The target is the flagellar secretion chaperone FliS from Chloroflexota: MKLPNPYQQYQATQIQTASTGELVLLLYDGAVRFLSRAQAALAERRLDDASADLVRAQEIVLELVAGLDLERGGALAANLRELYLFIYKTLLEANLRKDGTAIATALRLLEPVRSAWQAVVRGEAEAVQPARGGMVA

The starting binder was a nanobody (VHH): EVQLVESGGGLVQAGESLRLSCAASGSRFLFILMGWYRQPPGKQREGVAAIDFPGKIKYAESVKGRFAISKANAKNTVYLQMNSLRPEDTAVYYCKVSQLRGDYWGQGTQVTVSS

Folding the sequences together gives this model.
Amino acid sequence: MKLPNPYQQYQATQIQTASTGELVLLLYDGAVRFLSRAQAALAERRLDDASADLVRAQEIVLELVAGLDLERGGALAANLRELYLFIYKTLLEANLRKDGTAIATALRLLEPVRSAWQAVVRGEAEAVQPARGGMVA
Amino acid sequence: EVQLVESGGGLVQAGESLRLSCAASGSRFLFILMGWYRQPPGKQREGVAAIDFPGKIKYAESVKGRFAISKANAKNTVYLQMNSLRPEDTAVYYCKVSQLRGDYWGQGTQVTVSS
């Protein structure tokens, strides 16, 4: 009897434990999807659908806040928390006013943070150790 | 504080069906991934099926076409419909849910498929 190769099983099955970075990217992708759906719903005057999608995006932002490690993350975690809370408020106002411009603002704020996380996740998959402060460009 | 309640396991004959369910409670926050793993006798735990919160689904190759995962968002419940069961599907089946703060596992439910 041979034990299955864990790496081959991952590649064959595609079911694996997701890293924190991968979960964060799933949350960003979900937020973008629900916000885009909300914009489309507003353009078609489907206000209940837009509200439901905005609420789903708000839930995602709250999970992003809840996941921050303020003790280990220092100033970066504090800055992200402030950004996420601003986005959350922006989405609350977007839903209250049915304001597609506010949704676009939230999308614009999420994009660079998502890109930074994508780079971190790629770096973790590529290297044994992440870049250190003495070697940062 | 997350509680997982699994049900639906049991003894069945080859070719029959079972439906597992896993209800998750104890959190106000989103469950990012929900899924099923199994541990056959004397083997390592292996992934069976997973569904993420937007609804994207993945299956282990050995169960594609026979098993179907689904979820009821309003109930925070994930299901595994297991059709055309085979003796090699015999295992303890575990529910798993993921949040950024951690992964949570059920206690497991025994599925036994006899010839």

The site spanned two helical stretches of FliS and the loop from Ile15 to Ala18. One stretch presented Leu23, Val24, Leu26, Leu27, Gly30 and Phe34, and the other Ile60, Leu62, Glu63, Leu64, Ala66 and Gly67. Numbering is sequential along each chain and follows no antibody scheme. All structures and binding outcomes here were computed, and none was measured.

## Variant 1: Leu100→Glu

The mutation Leu100→Glu, in the binder's CDR3 loop, gave a large predicted loss against the starting design. Leucine had nestled among target Leu23, Val24, Leu27, Glu63, Leu64 and Gly67, bridging both helical stretches. With glutamate, the binder could not be placed reliably. Burying a negative charge among hydrocarbon side chains, next to the target's Glu63, was probably too costly.

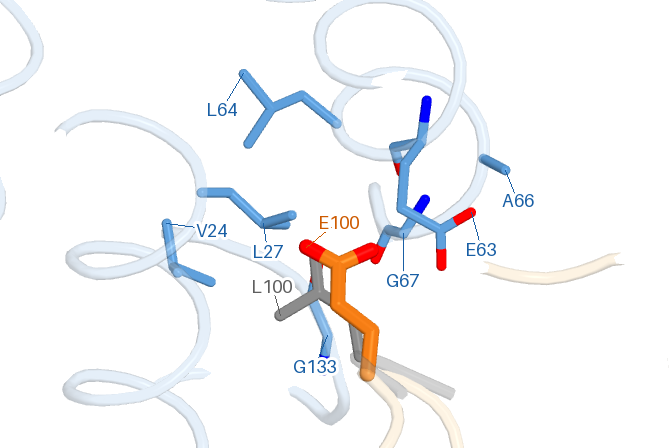
Leu100→Glu, with the old side chain in gray, the new one in orange, and target residues including Val24, Leu27, Glu63 and Leu64 in blue. Throughout, dashed lines are the polar contacts of just the one model drawn; the description keeps to bonds found in a majority of the models.

## Variant 2: Ile32→Tyr

Predicted affinity decreased with Ile32→Tyr in CDR1. Isoleucine had rested against target Leu23, Leu26 and Leu27, whereas the tyrosine variant yielded no dependable model of the complex. A compact aliphatic side chain suits such a leucine patch, and a long ring with a polar tip may not have fitted.

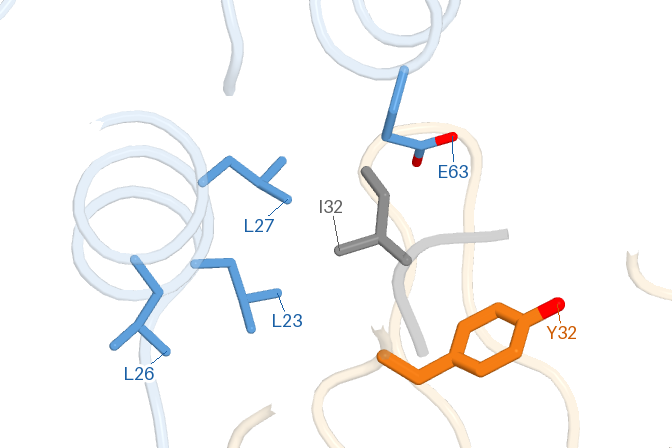
Ile32→Tyr with target Leu23, Leu26, Leu27 and Glu63.

## Variant 3: Ile32→Tyr/Ser98→Glu

Combining CDR1 and CDR3 mutations, Ile32→Tyr/Ser98→Glu was predicted to diminish binding sharply. Binder Ser98 had only grazed target Leu23, part of the patch beneath Ile32, and the new complex was too uncertain to interpret. Since tyrosine alone cost less, glutamate probably added a penalty, perhaps by bringing charge near that nonpolar surface. The starting design was retained.

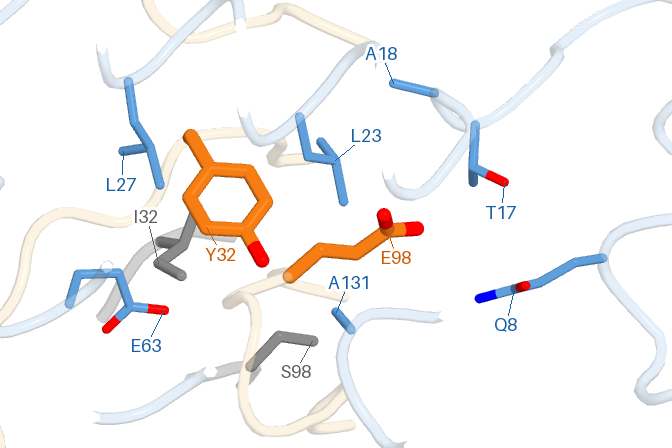
Ile32→Tyr/Ser98→Glu with target residues including Thr17, Ala18, Leu23 and Leu27.

## Variant 4: Phe53→Trp/Tyr59→Pro

The predicted effect of Phe53→Trp/Tyr59→Pro, both in CDR2, was roughly neutral. Phenylalanine had covered target Leu26, Leu27, Gly30, Phe34 and Ile60, of which tryptophan kept only Phe34 and Ile60. Proline gave up tyrosine's faint contact with target Ile15. The contacts do not explain why this smaller footprint cost nothing overall. Neither mutation was carried forward.

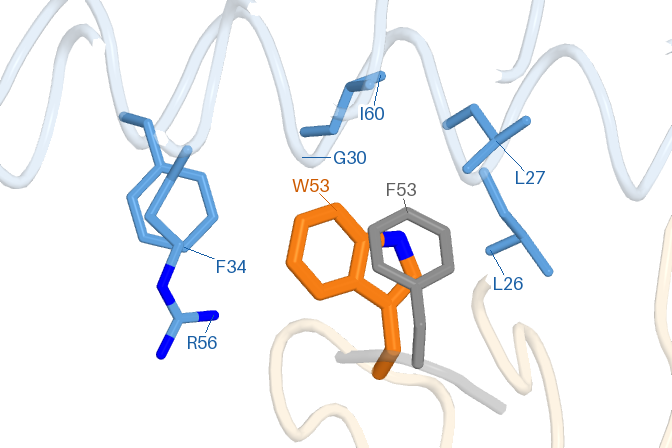
Phe53→Trp with target residues including Leu26, Leu27, Phe34 and Ile60.

## Variant 5: Phe29→Asp/Asp103→Ser

Phe29→Asp/Asp103→Ser, in CDR1 and CDR3, produced a predicted gain. Phenylalanine had lain against target Leu62, Glu63 and Ala66, and Asp103 had brushed target Thr17. Neither replacement held a lasting contact. However, the binder shifted, bringing its Leu30 onto target Ile60 and its Ile32 onto target Glu63.

This repositioning may account for the gain, though neither mutation can be credited separately. The double mutant became the best design so far.

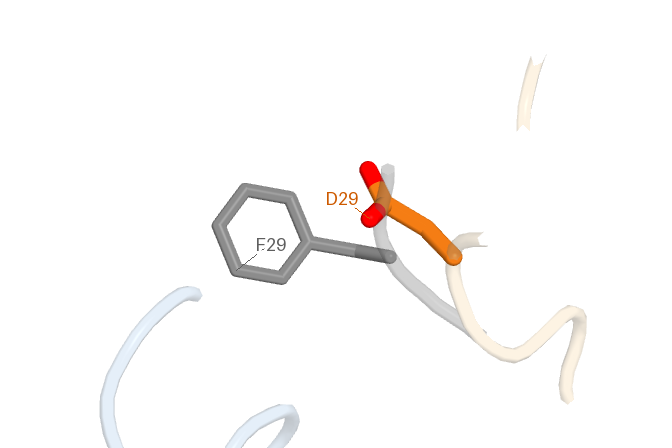
Phe29→Asp, with the old binder laid onto the new pose and no target residue close enough to be drawn.

## Variant 6: Arg101→Tyr/Gly102→Ala

In CDR3, Arg101→Tyr/Gly102→Ala had a strongly negative predicted effect relative to that double mutant. Both original residues had hydrogen-bonded through their backbones to target Tyr10, and arginine had also leaned on target Ala66. No trustworthy binding arrangement emerged afterward. Glycine permits backbone shapes that alanine disfavors, so the loop may have been distorted, but the tyrosine could equally have been responsible.

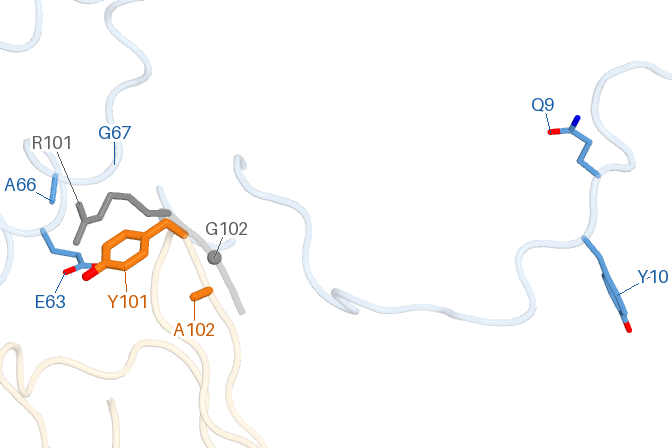
Arg101→Tyr/Gly102→Ala with target Gln9, Tyr10, Glu63, Ala66 and Gly67.

## Variant 7: Leu30→Ile

The CDR1 mutation Leu30→Ile was predicted to diminish binding. Isoleucine kept leucine's contact with target Ile60 and added Glu59, but the binder moved and its Ile32 lost target Glu63. Isoleucine branches closer to the backbone, which may have disturbed neighboring packing despite its similar hydrophobicity. Leu30 stayed.

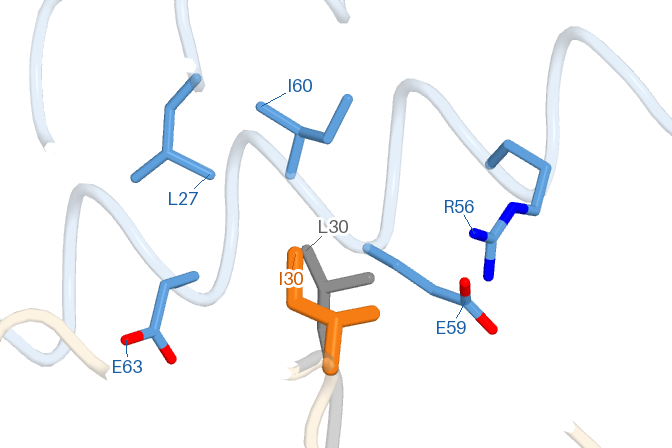
Leu30→Ile with target Leu27, Arg56, Glu59, Ile60 and Glu63.

## Variant 8: Asp29→His

Predicted affinity increased with Asp29→His in CDR1. Aspartate had made no consistent contact, whereas histidine reached target Leu62 and Ala66 as the binder adjusted its position. A largely uncharged ring plausibly suits these nonpolar residues better than a carboxylate does, especially beside the target's acidic Glu63. His29 joined Ser103 in the best design so far.

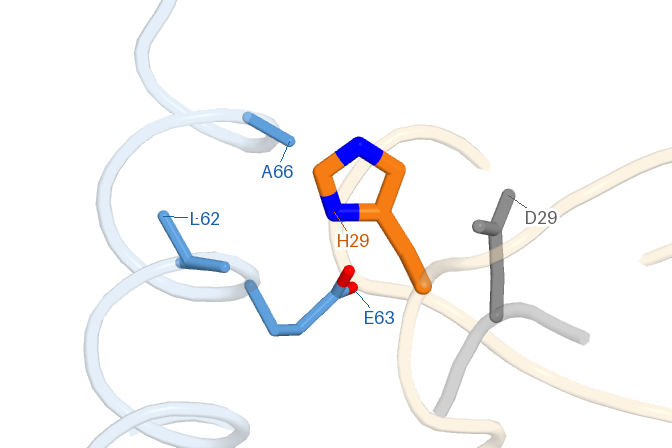
Asp29→His with target Leu62, Glu63 and Ala66.

## Variant 9: Pro54→Leu

Pro54→Leu, in CDR2, was predicted to boost binding. Proline had only skimmed target Arg33, while leucine settled against Gly30 and Phe34. The binder also shifted, and its Asp52 met target Leu26. Glycine leaves a hollow on a helix surface, and leucine probably had the reach to fill the one beside Phe34. This mutation was carried forward too.

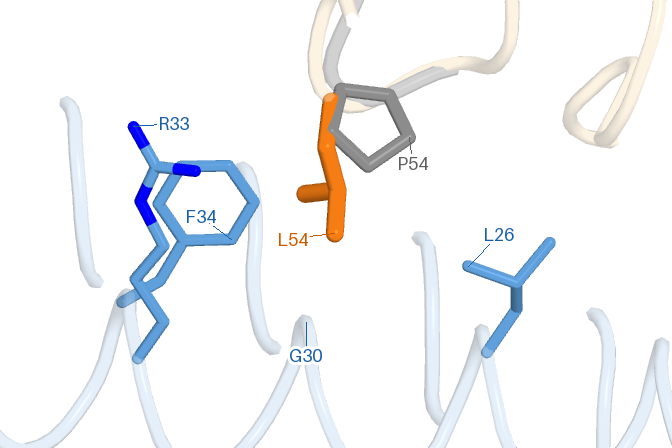
Pro54→Leu with target Leu26, Gly30, Arg33 and Phe34.

## Variant 10: His29→Met

Back in CDR1, His29→Met brought a predicted loss. Methionine did not maintain histidine's contacts with target Leu62 and Ala66, and binder Ile32 parted from target Glu63. Hydrophobicity alone was apparently insufficient here, and a flexible chain may settle less readily than a compact ring. His29 was kept.

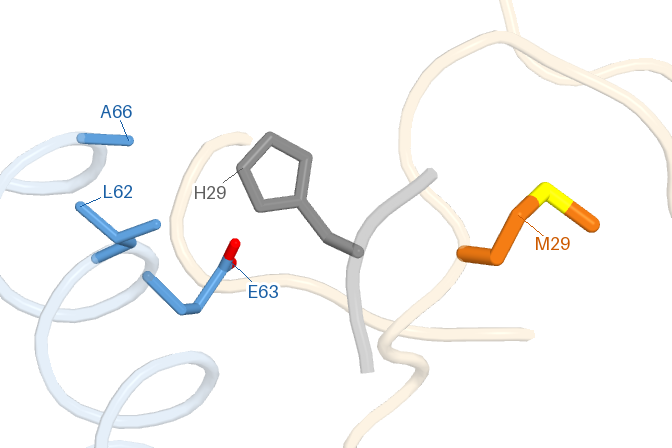
His29→Met with target Leu62, Glu63 and Ala66.

## Variant 11: Asp52→Glu/Leu54→Phe

For the CDR2 pair Asp52→Glu/Leu54→Phe, the predicted effect was negative. Glutamate preserved the contact with target Leu26, while phenylalanine kept target Phe34 but exchanged Gly30 for Arg33. Binder Leu30 additionally reached target Glu59 and Glu63. The larger side chains may have fitted less well despite those added contacts, but this variant alone could not separate their effects.

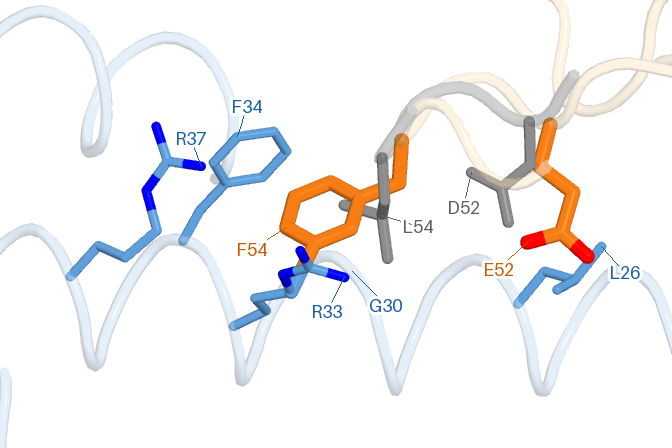
Asp52→Glu/Leu54→Phe with target Leu26, Gly30, Arg33, Phe34 and Arg37.

## Variant 12: Asp52→Arg

Reversing a CDR2 charge with Asp52→Arg decreased predicted affinity. Arginine still touched target Leu26, but the binder was displaced. Its Ile32 lost target Glu63, and its Lys96 lost a hydrogen bond to target Thr17. Accommodating the long, positive side chain seems to have cost interactions elsewhere, and Asp52 remained.

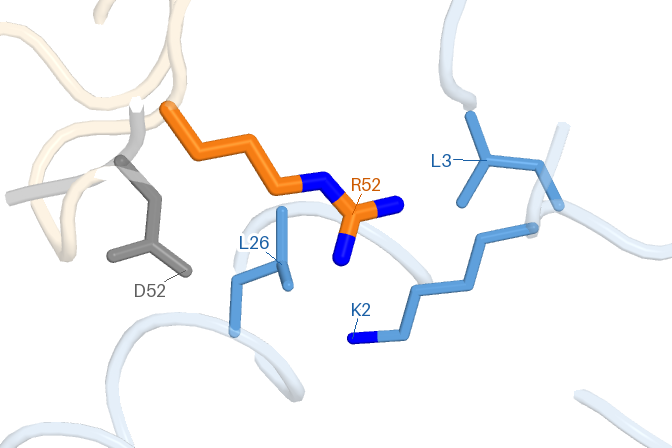
Asp52→Arg with target Lys2, Leu3 and Leu26.

## Variant 13: Gly102→Phe

Gly102→Phe in CDR3 left predicted binding essentially unchanged. Neither residue engaged the target persistently in this background. Binder Arg101 traded its packing against target Ala66 for a hydrogen bond to the backbone of target Leu68, and binder Phe53 lost target Gly30. These changes may have balanced out. The mutation was not kept, but it suggested that glycine was not essential here.

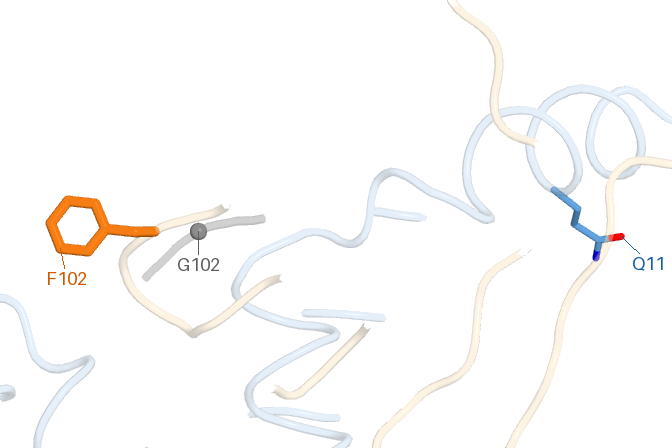
Gly102→Phe with target Gln11.

## Variant 14: Leu30→Asn

With Leu30→Asn in CDR1, predicted affinity decreased steeply. Leucine had sat against target Ile60, whereas asparagine made only a glancing contact with target Arg56. Binder His29 also lost target Leu62 and Ala66, and Ile32 lost target Glu63. A new hydrogen bond from binder Arg101 to the backbone of target Ala66 did not compensate. Together with the isoleucine result, this suggests that leucine's shape and nonpolar character both helped seat CDR1.

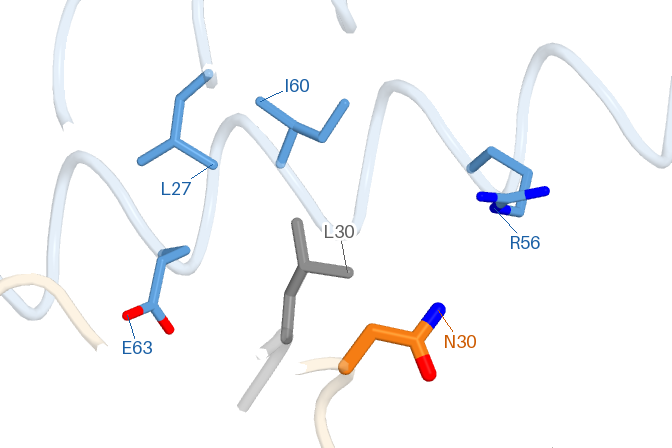
Leu30→Asn with target Leu27, Arg56, Ile60 and Glu63.

## Variant 15: Leu54→Phe

On its own, the CDR2 mutation Leu54→Phe gave a predicted loss. The ring retained target Gly30 and Phe34 and added Arg33, but binder Asp52 lost target Leu26. Phenylalanine may be too bulky to let the loop lie as it did with leucine. It could therefore explain the loss in variant 11, leaving the effect of Asp52→Glu unresolved.

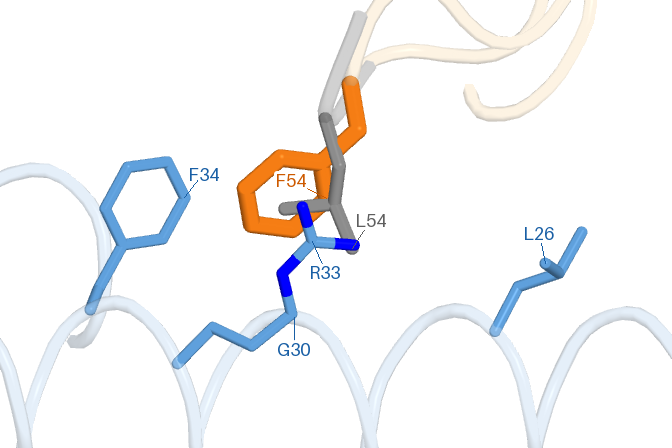
Leu54→Phe with target Leu26, Gly30, Arg33 and Phe34.

## The final design and what FliS favors

The best design overall was variant 9: EVQLVESGGGLVQAGESLRLSCAASGSRHLFILMGWYRQPPGKQREGVAAIDFLGKIKYAESVKGRFAISKANAKNTVYLQMNSLRPEDTAVYYCKVSQLRGSYWGQGTQVTVSS

It carried Phe29→His/Pro54→Leu/Asp103→Ser, with a large predicted gain over the start and a confidently modelled interface.

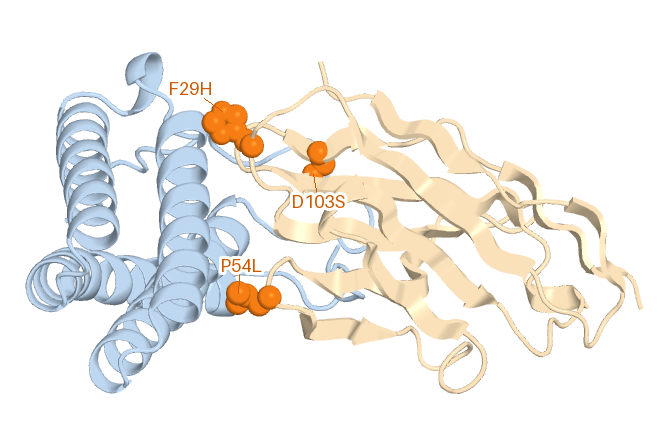
The final complex, with the target in pale blue, the binder in pale orange, and side chains that differ from the start as orange spheres.

The predictions favor a hydrophobic core on the binder, with Leu100 bridging the helical stretches, Ile32 on the target's leucine patch, and an aromatic residue at position 53 reaching target Ile60. Around that core, they favor leucine at position 30 against target Ile60, leucine at 54 over target Gly30 and Phe34, and histidine rather than aspartate or methionine at 29, beside target Leu62 and Ala66. Binder Asp52 against target Leu26, Arg101 against target Ala66, and the hydrogen bond from Lys96 to target Thr17 complete the modelled interface.

They disfavor glutamate at binder position 100 and probably 98, asparagine or isoleucine at 30, arginine at 52, bulky rings at 32 and 54, and the Tyr101/Ala102 pair. This target appears to reward side chains that fit its largely nonpolar surface without dislodging their neighbors.